Mutations in a nanobody directed at LolB

One phenylalanine on a strand of the target is surrounded by side chains from two loops and the framework of the starting nanobody. The target is the outer-membrane lipoprotein LolB of Candidatus Kinetoplastibacterium. All structures and binding outcomes here are predictions, with no experiment behind them.

Target: MLSRLFYTVSLFALCLLSSSCVHKSLINDRAFERTGSFYIVEKENSKTLRAFQGNFFWNDYDEYYEMGLSNFFGKRELYLKVSSENALLRTADGFYLQSLDVDSLVSQFLGYKIPMNSLRLWLKGYFAFNDVPEKLSKDKFNKTNFFVVSEWEVTLSSYDVFGPRKIILQRKQENSSITIKLIVKN

Starting nanobody: QVQLQESGGGLVQAGGSLRLSCAASGTLGSFRIMGWYRQAPGKERELVASINRFGITNYADSVKGRFTISRDNAKNTVYLQMNSLKPEDTAVYYCAVAIFRTRSSSWFVSYWGQGTQVTVSS

Computed backbone of the complex, before any changes:
Amino acid sequence: MLSRLFYTVSLFALCLLSSSCVHKSLINDRAFERTGSFYIVEKENSKTLRAFQGNFFWNDYDEYYEMGLSNFFGKRELYLKVSSENALLRTADGFYLQSLDVDSLVSQFLGYKIPMNSLRLWLKGYFAFNDVPEKLSKDKFNKTNFFVVSEWEVTLSSYDVFGPRKIILQRKQENSSITIKLIVKN
Amino acid sequence: QVQLQESGGGLVQAGGSLRLSCAASGTLGSFRIMGWYRQAPGKERELVASINRFGITNYADSVKGRFTISRDNAKNTVYLQMNSLKPEDTAVYYCAVAIFRTRSSSWFVSYWGQGTQVTVSS
């Protein structure tokens, strides 16, 4: 009689420990994750200089975030990893750039300084602490749909519960421009 | 087909200066990133400085304020001016270029130089 009670209590405790471990594992894996397609166009004097598109992923793990760009055949052509102490940008053939300043590192690739830590929050539908949004507008559901920060024109739309699923970044300089479009599919 | 020819390495006393040059031959296109990397004995290769088609530069923290990357687009040449050299700067210095190709199965193709030795004596 007592041995069965002891046995059942031990099995219950083991199940609780297993459930706790699984639950903690799922909590520890709660990264902000986006996947989808992208489109980047660079123009100079109204002529297209570069245009490329493919698939992207974006993973945010709090201590760091990472982004990858792939062609439509699944080859990862560009990888970026950003922590508070380092940013690394790597191409498929092993060329790489590294810096403490992710914005300088990205501008080496794109020729335009993107406020990457602001973009990290814009993908979630928030403003960064230092953002000073101009020309701010909202859609009929009171969701931010357009603003300007640091000369970037930002359009956000097609929101889900995690944030916008369509993100358009545009920046114009005197003789050049860049447009970046992200379409989330997850 | 891109070939990189490095020059300007050598032996220098601590506190001295050297200027490295890297001349690129072949078709580079307008979309390129050029840089200098170094590898000391028993250490991994590290980025020293890079410069893009727009003149935007990037430096390793260990060389900021001492080294300057620059370019001459007419000669397809990148330079690394190294001032206030320290024994810790002793390494083989490599030039590299990454070229963007819009209609290739690979977006970037990179080329590496053979390296030039820089030795800083104490």
């Amino acid at each position: 009689m007592l041995s069965r009670l002891f046995y059942t209590v031990s099995l219950f405790a083991l199940c609780l420990l297993s459930s706790s471990c699984v639950h903690k594992s799922l909590i520890n894996d709660r990264a902000f994750e986006r996947t989808g397609s992208f489109y980047i166009v660079e123009k100079e004097n109204s002529k297209t200089l570069r245009a490329f598109q493919g698939n992207f992923f974006w993973n945010d793990y709090d201590e760091y975030y990472e982004m990858g760009l792939s062609n439509f055949f699944g080859k990862r052509e560009l990888y970026l990893k950003v922590s508070s102490e380092n940013a690394l940008l790597r191409t498929a053939d092993g060329f790489y750039l590294q810096s403490l300043d992710v914005d300088s590192l990205v501008s080496q690739f794109l020729g335009y300084k993107i406020p990457m830590n602001s973009l990290r929050l814009w993908l979630k539908g928030y403003f960064a602490f230092n953002d000073v949004p101009e020309k701010l507008s909202k859609d009929k559901f009171n969701k931010t749909n357009f603003f300007v920060v640091s000369e970037w024109e930002v359009t956000l739309s097609s929101y889900d519960v995690f944030g916008p699923r369509k993100i358009i970044l545009q920046r114009k300089q005197e003789n050049s421009s860049i447009t970046i479009k992200l379409i989330v599919k997850n | 087909q891109v070939q990189l020819q490095e020059s300007g390495g050598g032996l220098v006393q601590a506190g001295g200066s050297l200027r490295l040059s890297c001349a690129a031959s072949g078709t580079l296109g307008s979309f390129r990133i050029m840089g200098w990397y170094r590898q000391a004995p028993g250490k991994e290769r590290e980025l020293v400085a890079s410069i893009n088609r727009f003149g935007i530069t990037n430096y390793a923290d260990s060389v900021k304020g001492r080294f300057t990357i620059s370019r001459d687009n007419a000669k397809n040449t990148v330079y690394l001016q190294m001032n206030s050299l320290k024994p810790e700067d002793t390494a083989v210095y490599y030039c590299a270029v990454a070229i963007f190709r819009t209609r290739s199965s690979s977006w970037f193709v990179s080329y590496w130089g053979q390296g030039t030795q820089v030795t800083v004596s104490s």

Numbering is sequential along each chain. Mutations are always in the binder, and each trial modifies the template, the best design so far.

The first trial puts leucine in place of Ile51 and aspartate in place of Trp107. Ile51 in CDR2 only grazes target Gln108, whereas Trp107 in CDR3 lies against target Phe38, Phe52, Leu69, Ser70, Asn71 and Glu77. The variant is predicted to bind far less strongly than the template. No reliable complex emerges. A small acid probably suits this aromatic patch and its glutamate poorly, although the leucine may contribute.

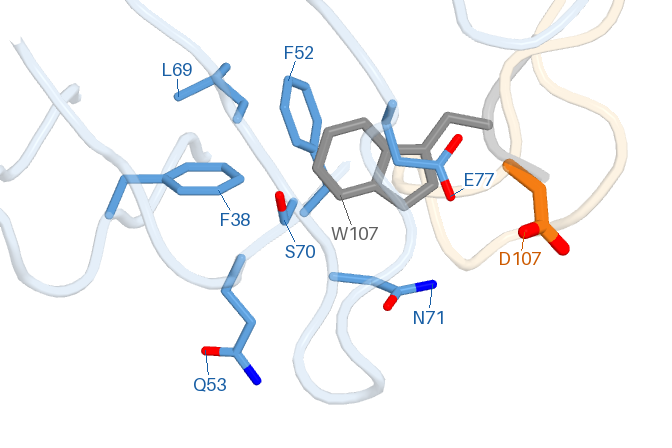
Aspartate in place of Trp107 near target Phe38, Phe52 and Glu77, with the old side chain gray, the new one orange and target residues blue. Dashes in these pictures mark polar contacts in a single prediction; some don't hold up in repeat predictions, and the text doesn't count them.

The second trial puts leucine in place of Phe108 and alanine in place of Val109, both in CDR3. Phe108 contacts target Thr91 and Phe109, and Val109 brushes target Asp93. Evaluation suggests essentially unchanged binding, so the template stays. Both new residues keep those contacts, which may explain the tolerance.

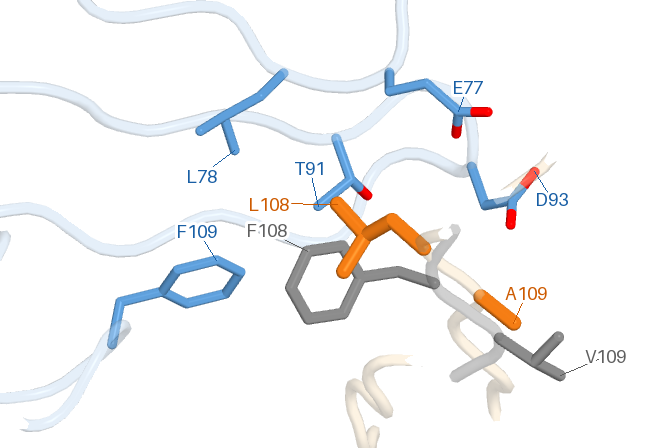
Leucine in place of Phe108 and alanine in place of Val109, near target Thr91, Asp93 and Phe109.

The third trial puts tryptophan in place of Ala98, a CDR3 residue resting on target Phe95, the surrounded phenylalanine. The result is a looser predicted binder. The indole also reaches target Thr91 and Phe109, but binder Leu47 loses target Gln98. The ring may be too bulky to fit without shifting the interface.

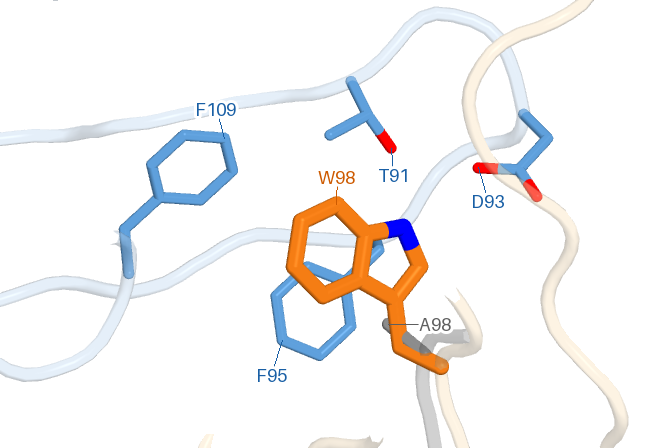
Tryptophan in place of Ala98, near target Thr91, Phe95 and Phe109.

The fourth trial puts glutamine in place of Val109, which has only marginal contact with target Asp93. With this mutation, predicted binding rises, and the variant becomes the template. Glutamine is just as peripheral, while binder Ile33 gains contact with target Gln108. The local contacts do not explain the gain.

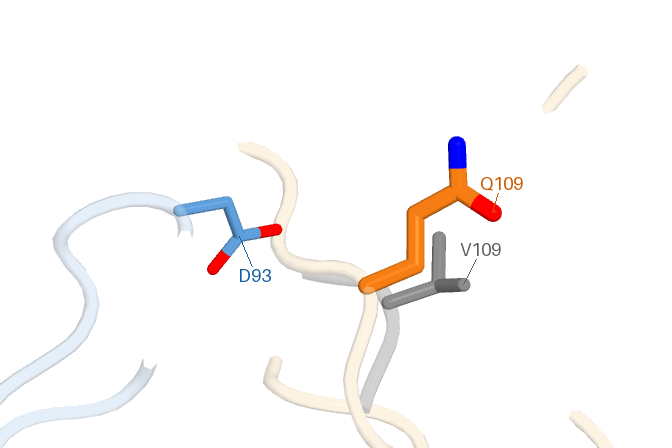
Glutamine in place of Val109, near target Asp93.

The fifth trial puts phenylalanine in place of Trp107, which here covers target Phe38, Leu69, Ser70, Asn71 and Glu77. The variant appears to bind less strongly in the model. It keeps the backbone hydrogen bond to target Glu77 and meets target Phe52, but loses target Leu69 and Ser70. The smaller ring probably covers too little of the patch.

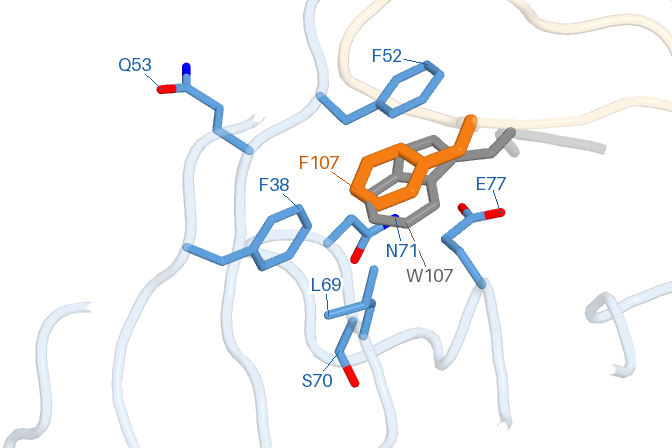
Phenylalanine in place of Trp107, near target Phe38, Phe52, Leu69 and Ser70.

The sixth trial puts tyrosine in place of Asn58 and glutamine in place of Ser110. Asn58 in CDR2 hydrogen-bonds to the backbone of target Gln98. Ser110 in CDR3 bonds to target Asp93 through both backbone and side chain, and touches target Phe95. The calculation suggests much poorer binding. It yields no dependable arrangement, and either larger side chain could be crowding its site.

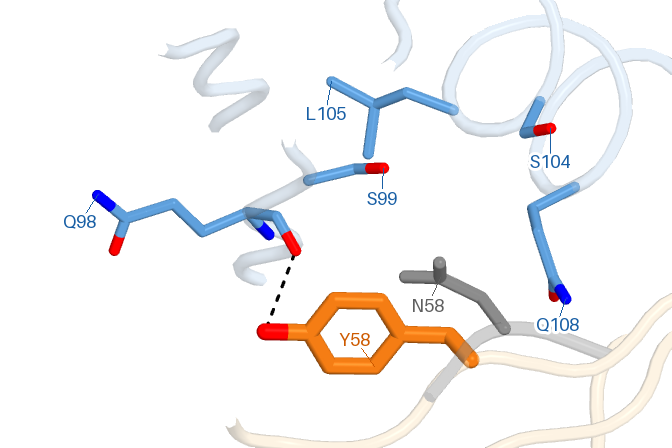
Tyrosine in place of Asn58, near target Gln98, Ser99 and Gln108.

The seventh trial puts arginine in place of Asn52 and serine in place of Asn58. Asn52 in CDR2 hydrogen-bonds to the backbone of target Ser107 and Gln108, in a helix, and Asn58 to that of target Gln98. This pair gives a far looser predicted binder. The complex cannot be modelled with confidence. Arginine may be too long to reproduce the close helix contacts, but its effect is not isolated.

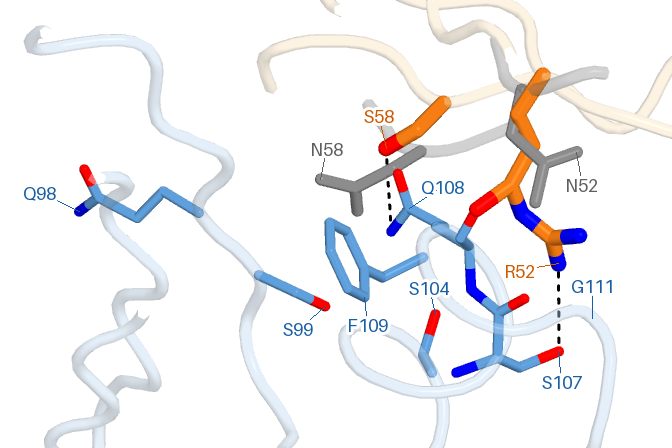
Arginine in place of Asn52 and serine in place of Asn58, near target Gln98, Ser107 and Gln108.

The eighth trial puts asparagine in place of Ser105 and aspartate in place of Ser110. Ser105 in CDR3 skims target Asn71, Lys75 and Glu77, while Ser110 bonds to target Asp93. With both in place, predicted binding falls sharply. Asn105 reaches target Asn71 and Phe73, and Asp110 bonds to target Thr91 and the nearby backbone. However, Asp110 sits close to target Asp93, and repulsion between the acids may outweigh the new bonds.

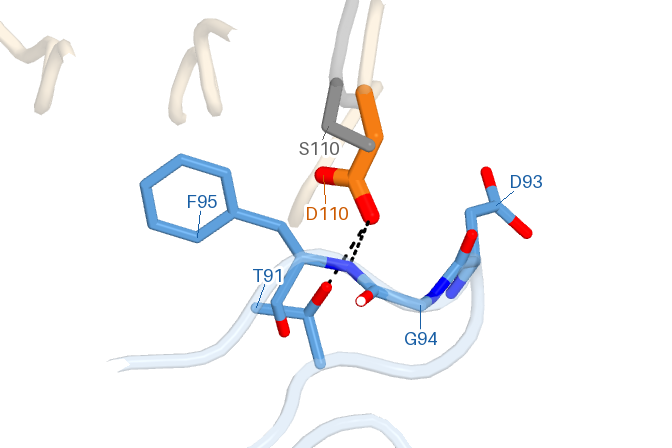
Aspartate in place of Ser110, near target Thr91, Asp93 and Phe95.

The ninth trial puts leucine in place of Ile33 and glycine in place of Ser110. Ile33 in CDR1 lies against target Phe95, Leu97 and Gln108, and Ser110 again pairs with target Asp93. The modelled variant seems to bind far less strongly. Its placement is uncertain. Glycine removes the hydroxyl and may loosen the loop, while leucine's different branching could also disturb the fit.

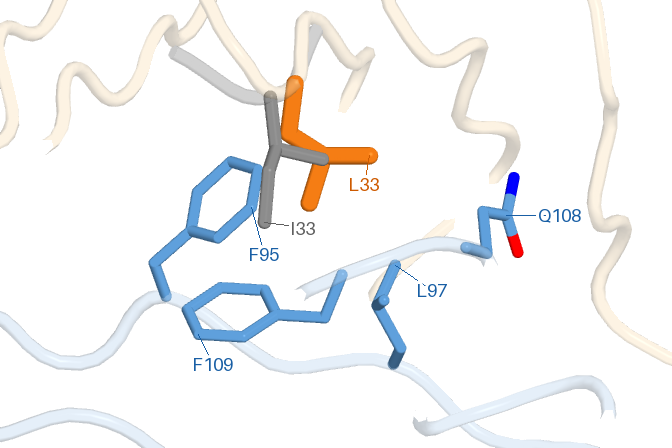
Leucine in place of Ile33, near target Phe95, Leu97 and Gln108.

The tenth trial puts leucine in place of both Val97 and Phe108. Val97 in CDR3 hardly meets target Phe95, and Phe108 contacts target Thr91 and Phe109. The prediction points to poorer binding. These contacts persist, but binder Trp112 loses target Phe95. Since Leu108 was tolerated in the second trial, Leu97 or the changed context may be responsible.

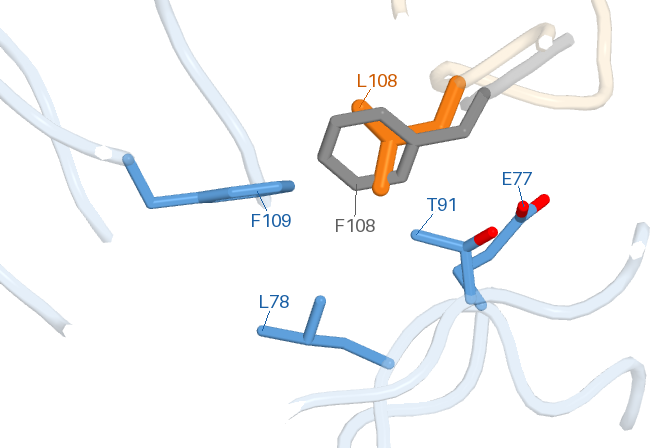
Leucine in place of Phe108, near target Leu78, Thr91 and Phe109.

The eleventh trial puts serine in place of Ile56 and leucine in place of Asn58. The backbone of Ile56, in CDR2, bonds to target Gln108, and Asn58 bonds to the backbone of target Gln98. The outcome is a tighter predicted binder, which becomes the template. Ser56 keeps its backbone bond, while Leu58 trades a hydrogen bond for packing against target Ser99, Ser104 and Gln108. Leucine plausibly fills this space between strand and helix better, though neither mutation is tested alone.

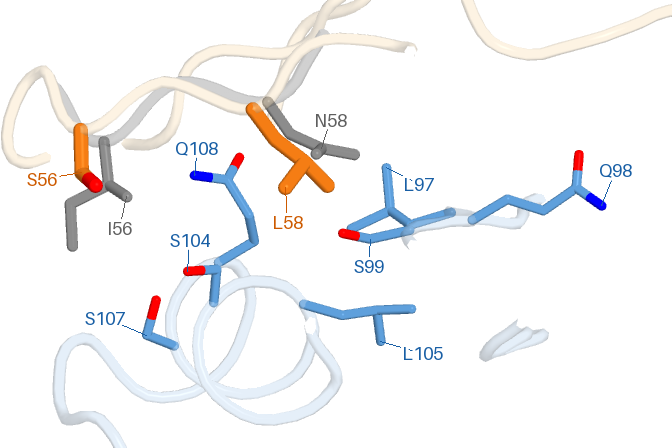
Leucine in place of Asn58 and serine in place of Ile56, near target Ser99, Ser104 and Gln108.

The twelfth trial puts threonine in place of Leu58 and tryptophan in place of Phe100. Leu58 spans target Ser99, Ser104 and Gln108, and Phe100 in CDR3 meets target Arg50 and Phe52. With these mutations, computed binding falls. Trp100 adds target Phe109, but Thr58 retains only target Gln108, and binder Asn52 loses its bond to target Ser107. Threonine may be too short, or the indole too large.

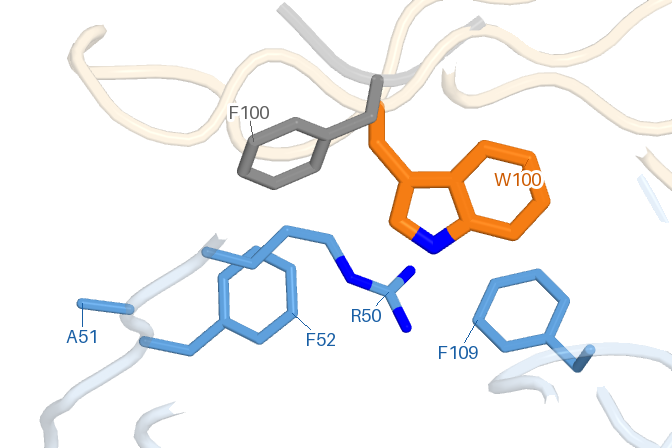
Tryptophan in place of Phe100, near target Arg50, Phe52 and Phe109.

The thirteenth trial puts histidine in place of Phe54 and lysine in place of Ser56. Phe54 in CDR2 rests on target Gly111, and the Ser56 backbone bonds to target Gln108. The variant is expected to bind about as strongly as the template, which is retained. His54 largely withdraws from the glycine, and Lys56 keeps the bond, presumably because it needs no particular side chain.

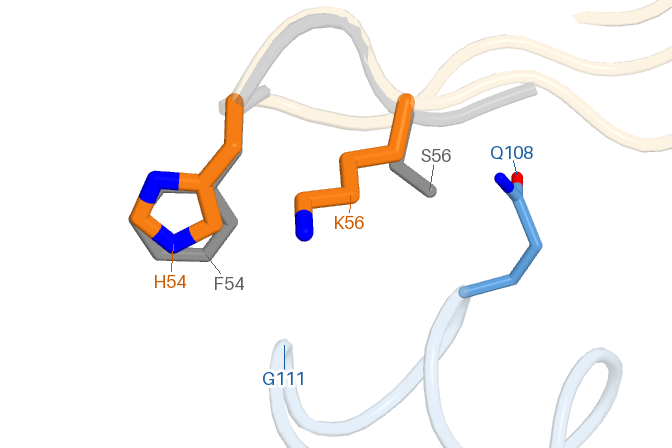
Lysine in place of Ser56 and histidine in place of Phe54, near target Gln108 and Gly111.

The fourteenth trial puts isoleucine in place of Ser56 and leucine in place of Ala98. Ser56 offers its backbone to target Gln108, and Ala98 touches only target Phe95. Modelling suggests better binding, and this becomes the template. The restored Ile56 keeps the bond, and Leu98 reaches target Thr91, Phe95 and Phe109. Leucine meets the same residues as tryptophan did, probably with less crowding, although isoleucine may share the credit.

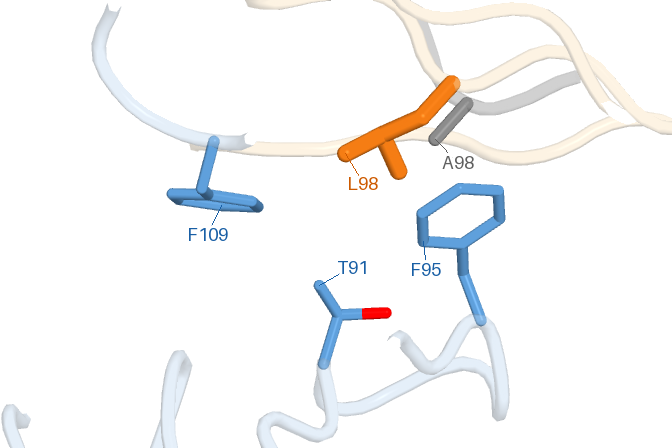
Leucine in place of Ala98, near target Thr91, Phe95 and Phe109.

The fifteenth trial puts threonine in place of Phe31 and tyrosine in place of Leu98. Phe31 in CDR1 lies on target Arg50, and Leu98 on target Thr91, Phe95 and Phe109. The resulting binder is predicted to be far looser. Both positions keep their partners, and Thr31 adds target Leu49, but binder Tyr37 and Trp112 lose target Phe95. A bulky ring at 98 may again displace its neighbours, though threonine's part is unresolved.

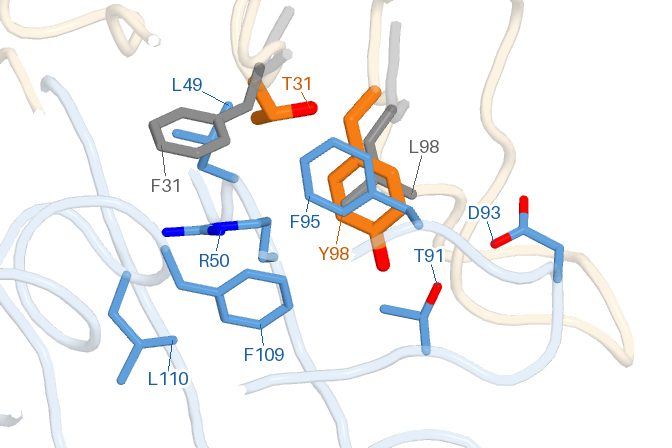
Tyrosine in place of Leu98 and threonine in place of Phe31, near target Arg50, Phe95 and Phe109.

The best design comes from the fourteenth trial and is predicted to bind far better than the start, with a confidently modelled interface. It carries leucine in place of Asn58 and Ala98, and glutamine in place of Val109.

Final nanobody: QVQLQESGGGLVQAGGSLRLSCAASGTLGSFRIMGWYRQAPGKERELVASINRFGITLYADSVKGRFTISRDNAKNTVYLQMNSLKPEDTAVYYCAVLIFRTRSSSWFQSYWGQGTQVTVSS

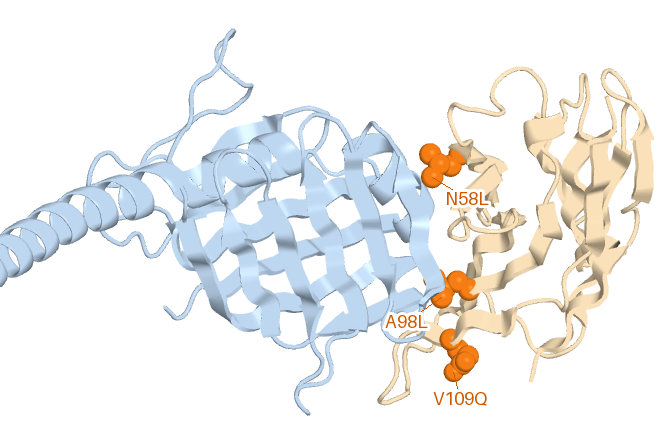
The final complex, with the target pale blue, the binder pale orange and side chains that differ from the start as orange spheres.

For this target, the predictions favor tryptophan at binder position 107, over target Phe38, Phe52 and Leu69, and glutamine at 109, for unclear reasons. Mostly on evidence from paired mutations, they favor leucine at 98 beside target Phe95 and Phe109, and leucine at 58 against the helix. They also support keeping binder Ser110 for target Asp93 and binder Asn52 for the helix backbone. Binder positions 54 and 56 look more permissive. They disfavor smaller residues at 107, bulky aromatics at 98 and, probably, an acid next to target Asp93.